Biochemist: How does a binder grip a surface crowded with carboxylates, with a few hydrophobic side chains among them? That is the problem at this site on a DUF2017 domain-containing protein from Micrococcales.

The target is: MAVLSELFASDHARALAHATALDGGSDPQDAPRLELTGISPLDLEVLGEIACDVVHFGTGDLECQEVDLDYDNLVELPPFLVEVLLELATHEDPDAISEVAERWAASEELATTPENALSVLTDILALVKVADREDLSLYLWTEPLT

The starting two-helix minibinder is: MSEEEELKKEIEYRKLKFYYKILRAMYRAVKKLLKDSKDPEDIEEYEALIKELRREIKKVFNKLEELAQ

Computed backbone of the complex, before any changes:
Amino acid sequence: MAVLSELFASDHARALAHATALDGGSDPQDAPRLELTGISPLDLEVLGEIACDVVHFGTGDLECQEVDLDYDNLVELPPFLVEVLLELATHEDPDAISEVAERWAASEELATTPENALSVLTDILALVKVADREDLSLYLWTEPLT
Amino acid sequence: MSEEEELKKEIEYRKLKFYYKILRAMYRAVKKLLKDSKDPEDIEEYEALIKELRREIKKVFNKLEELAQ
Repeated sequence: MAVLSELFASDHARALAHATALDGGSDPQDAPRLELTGISPLDLEVLGEIACDVVHFGTGDLECQEVDLDYDNLVELPPFLVEVLLELATHEDPDAISEVAERWAASEELATTPENALSVLTDILALVKVADREDLSLYLWTEPLT
Repeated sequence: MSEEEELKKEIEYRKLKFYYKILRAMYRAVKKLLKDSKDPEDIEEYEALIKELRREIKKVFNKLEELAQ
């Protein structure tokens, strides 16, 4: 059985409740979200590094942070990571997204095909644009042992 | 799955999660050391350690995901 993760757009007031509903198998509130398989916080941080390089975005904090120290299945993507992904999603060079996907696919930690990485990246970038429109943050939930 | 098998799986999961947290903390610490370093020899050493930590972090994450089934 494939292990489930979920990237979702929310805010500090609602993110923990969303994750808790997912833990219990309940339907969380109607929030923009994306199911992922095999994507860890580290993979998103590496994606951010590659995106920064390709779009010449500069430097900043790319590390995902635990939302609650007593609840370790949920991290928040830092604002700088979300900002560089939004820049990539709206970038003038149409080849930028494909270049990032190819390099991300080749990372030792992810090690997948460029086609799969492009598909996943495209879905992530669509969610990033939704989060920006709604002035929301992004969170990654991973399925707990239950 | 038997109760015994579920308990062993939970114990392994908890141990790996603790190890994962330690690896993430080490990774942050080494990245901070790299950012503050100016000595080329130290920079090369820290970059190699980051590469090894990334490999191990992902390996442990994948095992945690498998156990969560």

Structural biologist: Every structure and binding outcome here comes from computed models of the complex, not from measurement.

Biochemist: Take K17D+K58G+E65M+L67I. Binder K17 touches target D72, K58 meets target D43 and E109, E65 touches target V3, and L67 grazes target L145. What do you anticipate?

Structural biologist: A steep predicted decline, with no reliable binding mode. Losing two lysines beside acids is a plausible cause, though no mutation is isolated.

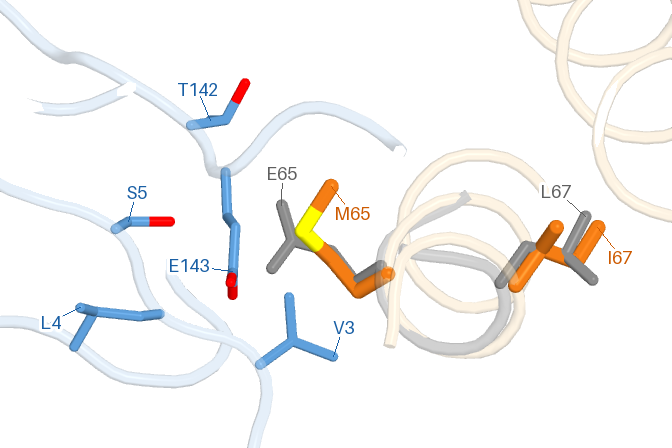
E65M+L67I overlaid on the parent's pose near target V3 and E143, with old side chains gray, new ones orange and target residues blue. Throughout, dashed lines are the polar contacts of just the one model drawn; the description keeps to bonds found in a majority of the models.

Biochemist: Y20F removes a hydroxyl from helix 1, where the tyrosine just brushes target P41. I claim better predicted binding. Agree?

Structural biologist: Disagree; it is predicted to bind far worse and cannot be placed confidently. That faint contact doesn't explain so large a loss.

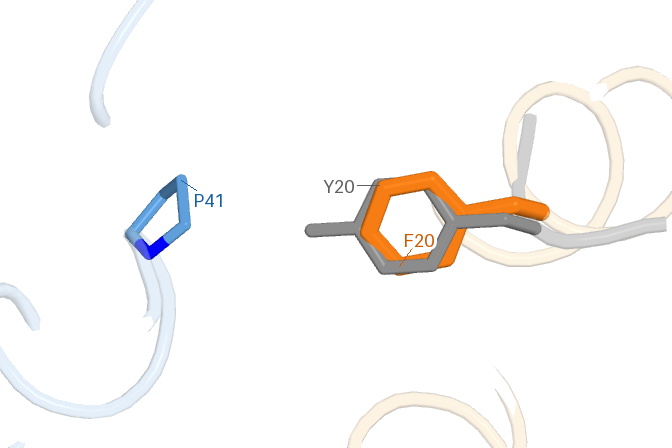
Y20F beside target P41.

Biochemist: Rate Y13K+Y27E+K31F+R54Q. The tyrosines rest on target L145 and L42 respectively, and both basic residues pair with target E49.

Structural biologist: Most likely very harmful, as the model finds no convincing fit. It probably suffers from surrendering hydrophobic packing and charge pairing together.

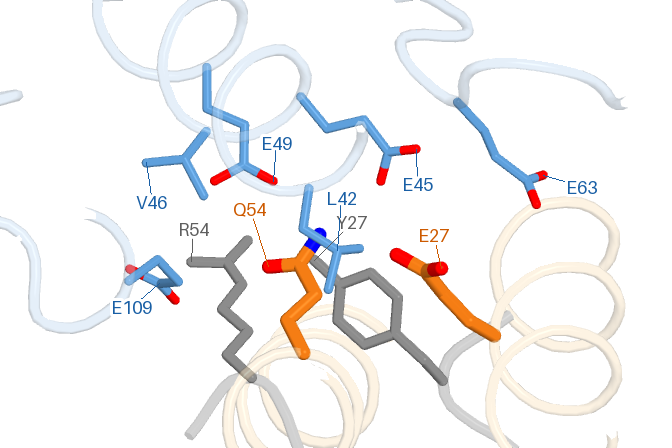
R54Q+Y27E near target L42, E45 and E49.

Biochemist: What's the verdict on R28T+K31E+K58T+F61G? The basic residues pair with target E63, E49 and D43 respectively, while the phenylalanine covers target S40, P41 and T142.

Structural biologist: Unfavourable, with much weaker predicted binding and no trustworthy pose. Salt-bridge partners and an aromatic ring vanish together, so I can't apportion blame.

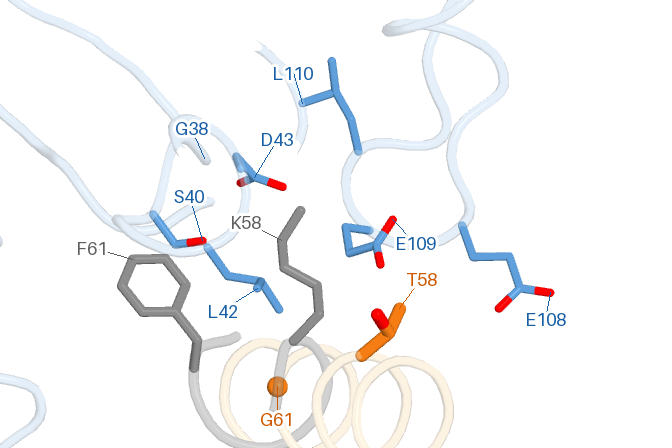
K58T+F61G near target S40, D43 and E109.

Biochemist: What would you expect from K17N, replacing the helix 1 lysine that lies against target D72?

Structural biologist: A predicted improvement, so this mutant becomes the parent sequence. The asparagine hydrogen-bonds to target D72, suggesting that a short neutral donor can suit that carboxylate.

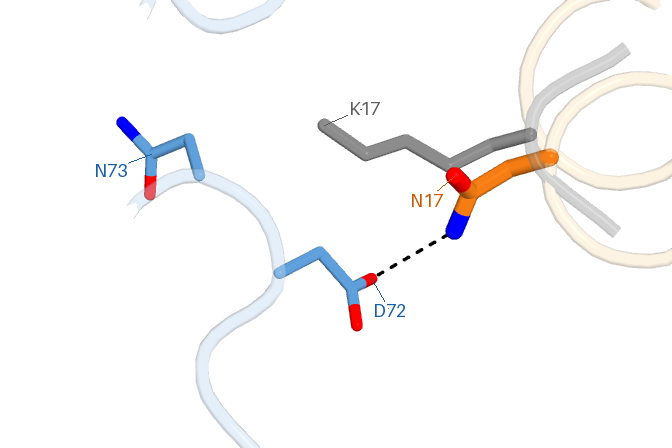
K17N beside target D72 and N73.

Biochemist: On helix 2, binder E65 touches target V3 and hydrogen-bonds to the backbone of target E143, close to that residue's negative charge. I claim E65V should bind better.

Structural biologist: I disagree; modelled binding is far worse. Valine makes no lasting contact, and binder R54 and F61 lose their packing against target V46 and P41 respectively. Glutamate's reach and hydrogen bond apparently outweigh the repulsion.

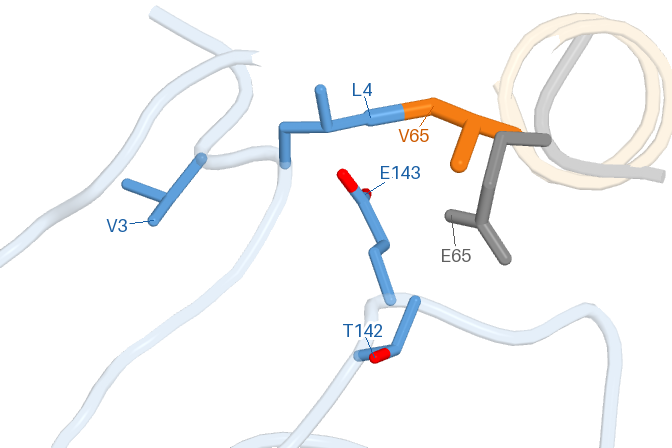
E65V near target V3 and E143.

Biochemist: Rate A68G, late in helix 2, where alanine skims target residues E143 through T146.

Structural biologist: Harmful, most likely. Glycine still grazes target P144 and L145, while target E63 gains a salt bridge to binder R24 and loses packing with binder R28. Glycine may loosen the helix end.

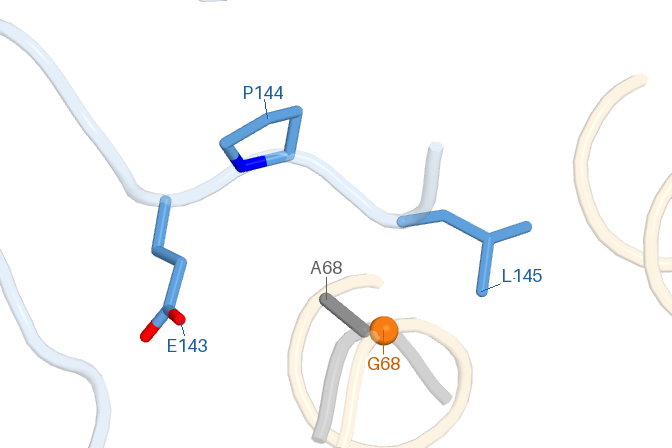
A68G near target E143, P144 and L145.

Biochemist: And the verdict on Y13R, replacing the helix 1 ring that leans on target L145?

Structural biologist: Unfavourable, with weaker computed binding. Arginine only brushes target D72 and L145, and the same exchange occurs around target E63. In this parent sequence, it seems to give up packing without finding a firm partner.

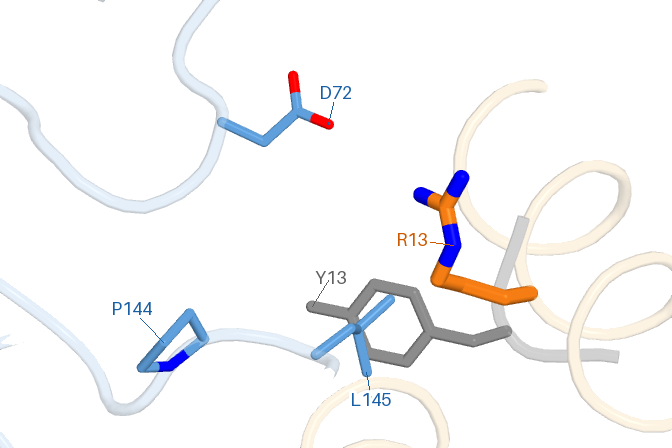
Y13R near target D72, P144 and L145.

Biochemist: What about N17K+E52F+V60T+F61W? Binder N17 hydrogen-bonds to target D72, and F61 covers target V3, S40, P41 and T142. Binder E52 and V60 have no stable target contacts.

Structural biologist: An expected improvement, and the new parent sequence. The restored lysine lies against target D72, tryptophan covers target S40, P41 and T142, and binder F52 and T60 remain unengaged. Binder R28 switches its salt bridge from target E63 to E66, and binder R24 gains a hydrogen bond to the backbone of target C64. The larger ring may reseat the binder, but no single mutation can take the credit.

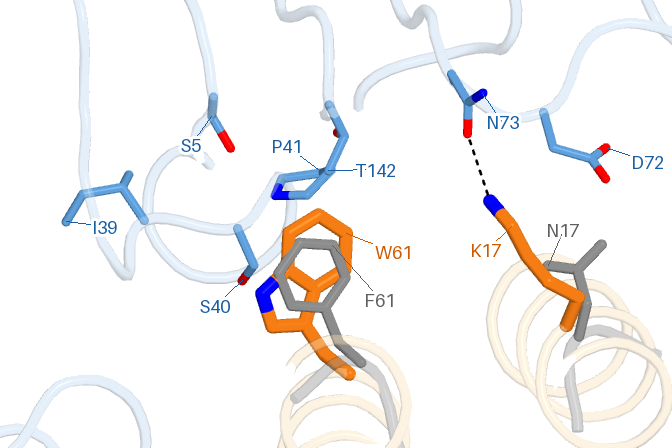
F61W+N17K with target S40, P41, T142 and D72.

Biochemist: K17Q+Y20F+K21E+K35F alters helix 1. Binder K17 and K21 meet target D72, Y20 grazes target P41, and K35 pairs with target D61. Suppose I claim better predicted binding.

Structural biologist: I disagree; the prediction is far worse, with no dependable placement. Removing three lysines probably spoils charge complementarity, and Y20F is damaging by itself in the starting design.

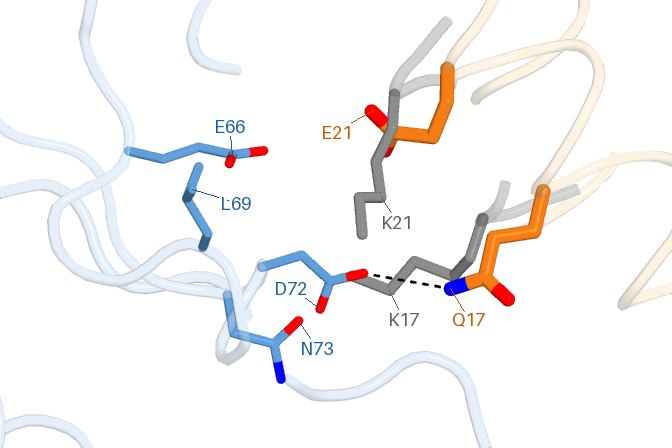
K21E+K17Q near target E66, L69 and D72.

Biochemist: Rate A68W. That alanine now sits against target L145.

Structural biologist: Neutral, most likely, so the parent sequence stays. Tryptophan reaches target V3 and E143 as well as L145, but extra contact at this edge seems to add little.

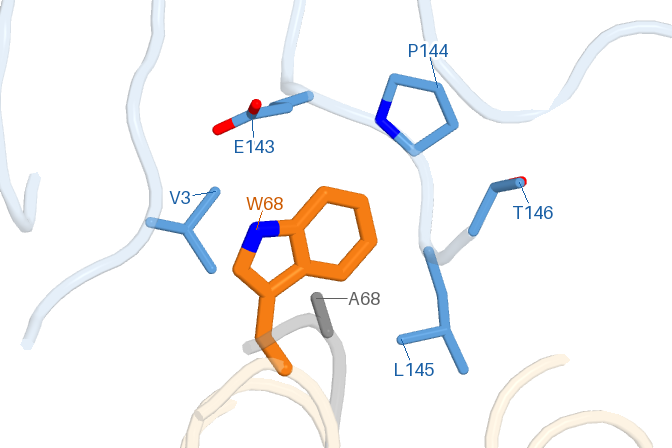
A68W near target V3, E143 and L145.

Biochemist: Your verdict on R54V? This helix 2 arginine lies across target L42 and E109 and pairs with target E49.

Structural biologist: Strongly unfavourable in the prediction, which settles on no clear pose. Valine is hydrophobic, but presumably lacks both the reach and the charge needed here.

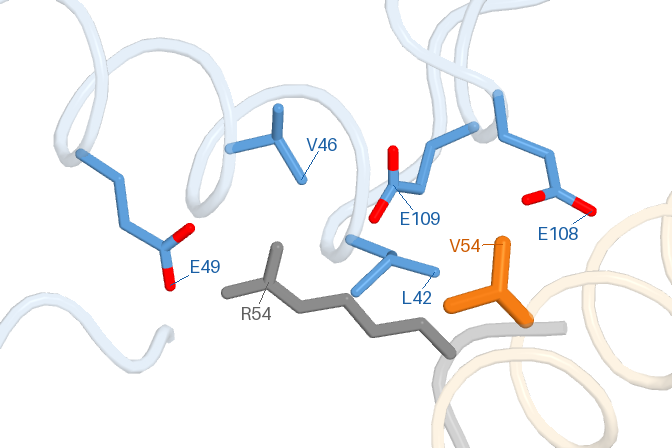
R54V near target L42, E49 and E109.

Biochemist: What do you anticipate for Y27E alone? The helix 1 ring now contacts target L42 and E63.

Structural biologist: A large predicted decline. Glutamate loses that packing and lands near target E45, probably repelling it. Despite some new contacts elsewhere, binder R24 and R28 both lose their hydrogen bonds to the backbone of target C64.

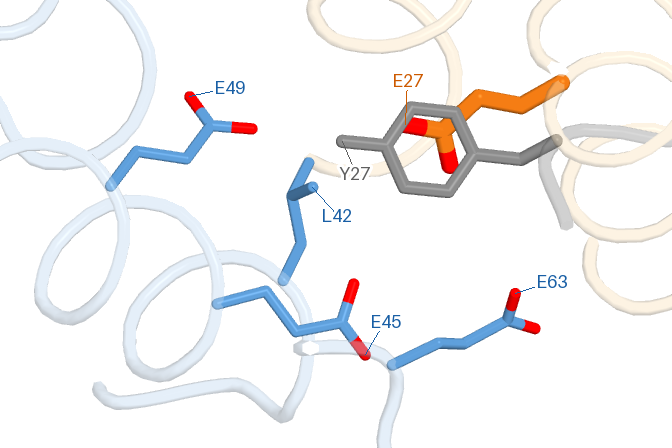
Y27E among target L42, E45, E49 and E63.

Biochemist: Next is E10V+Y13V+R28N+W61H. Binder E10 has no steady partner, Y13 touches target L145, R28 engages target E63 through E66, and W61 covers the patch around target P41. My claim is that it should bind better.

Structural biologist: Disagree; computed binding is far worse, with no credible docking arrangement. Shrinking two aromatics and removing the arginine's charge could each contribute.

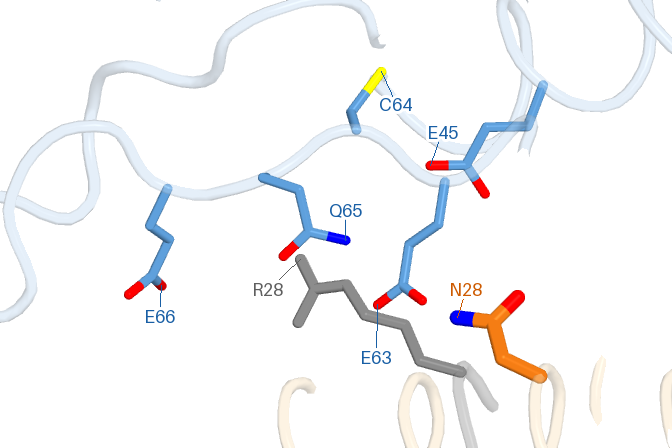
R28N near target E63, C64, Q65 and E66.

Biochemist: Rate Q69T. The binder's terminal glutamine touches target M1 and hydrogen-bonds to its backbone.

Structural biologist: Predicted to be neutral, and not carried forward. Threonine keeps the packing without the hydrogen bond, suggesting that this bond matters little.

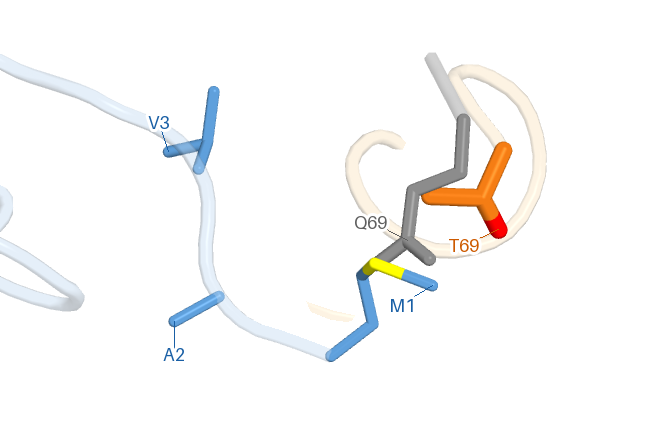
Q69T beside target M1, A2 and V3.

Biochemist: What's the verdict on Y13R in the current parent sequence, where the tyrosine still rests on target L145?

Structural biologist: Favourable: predicted binding improves, and the mutation is kept. Arginine hydrogen-bonds to the backbone of target T146. Binder K17 and Y20 now pack against target L145, with K17 also bonding to its backbone, while binder A68 lets go of it. Since the same mutation hurts in the earlier parent, its value probably depends on the intervening changes, perhaps the lysine one helical turn away.

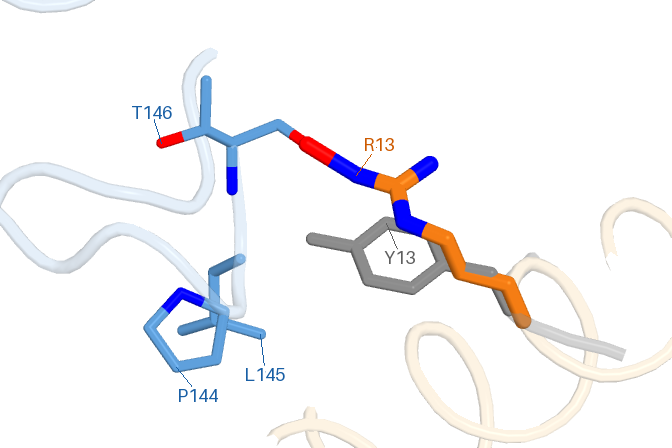
Y13R near target P144, L145 and T146.

Biochemist: Which design comes out best overall?

Structural biologist: That mutant, which differs from the start by Y13R+E52F+V60T+F61W. It has a confidently modelled interface and is predicted to bind far better than the starting design.

Its sequence is: MSEEEELKKEIERRKLKFYYKILRAMYRAVKKLLKDSKDPEDIEEYEALIKFLRREIKKTWNKLEELAQ

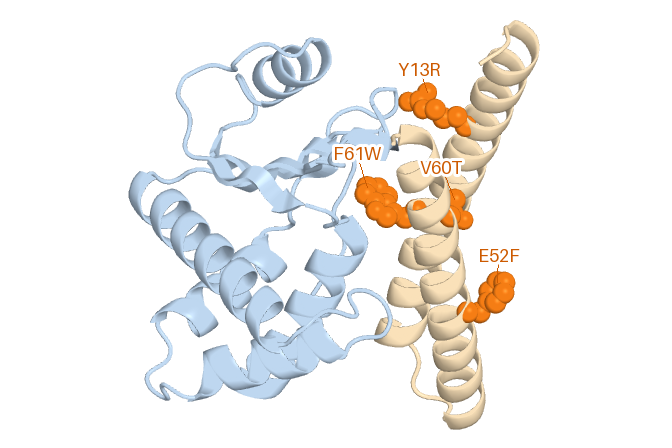
The final complex, with the target pale blue, the binder pale orange and side chains that differ from the start as orange spheres.

Biochemist: So what does this target want from a binder?

Structural biologist: The predictions favor long, positive side chains facing its acids. On helix 1, binder K17 and K21 pair with target D72, R24 with target E45, R28 with target E66, K31 with target E49 and E63, and K35 with target D61. On helix 2, binder R54, R55 and K58 pair with target E49, E108 and D43 respectively. The case for R54 is clearest, since most of the others change only in groups or not at all, and position 17 also accepts asparagine.

They also favor covering the hydrophobic spots: binder Y27 and I57 on target L42, a large aromatic at binder position 61 over target P41, and binder Y20, hydroxyl intact, against target L145. Binder E65 is worth keeping despite its charge, whereas arginine at position 13 helps only in a suitable background.

The models argue against an acid at binder position 27, valine at 54 or 65, glycine at 68, and stripping several basic residues at once. Extra bulk at position 68 or a shorter side chain at 69 brings no expected gain.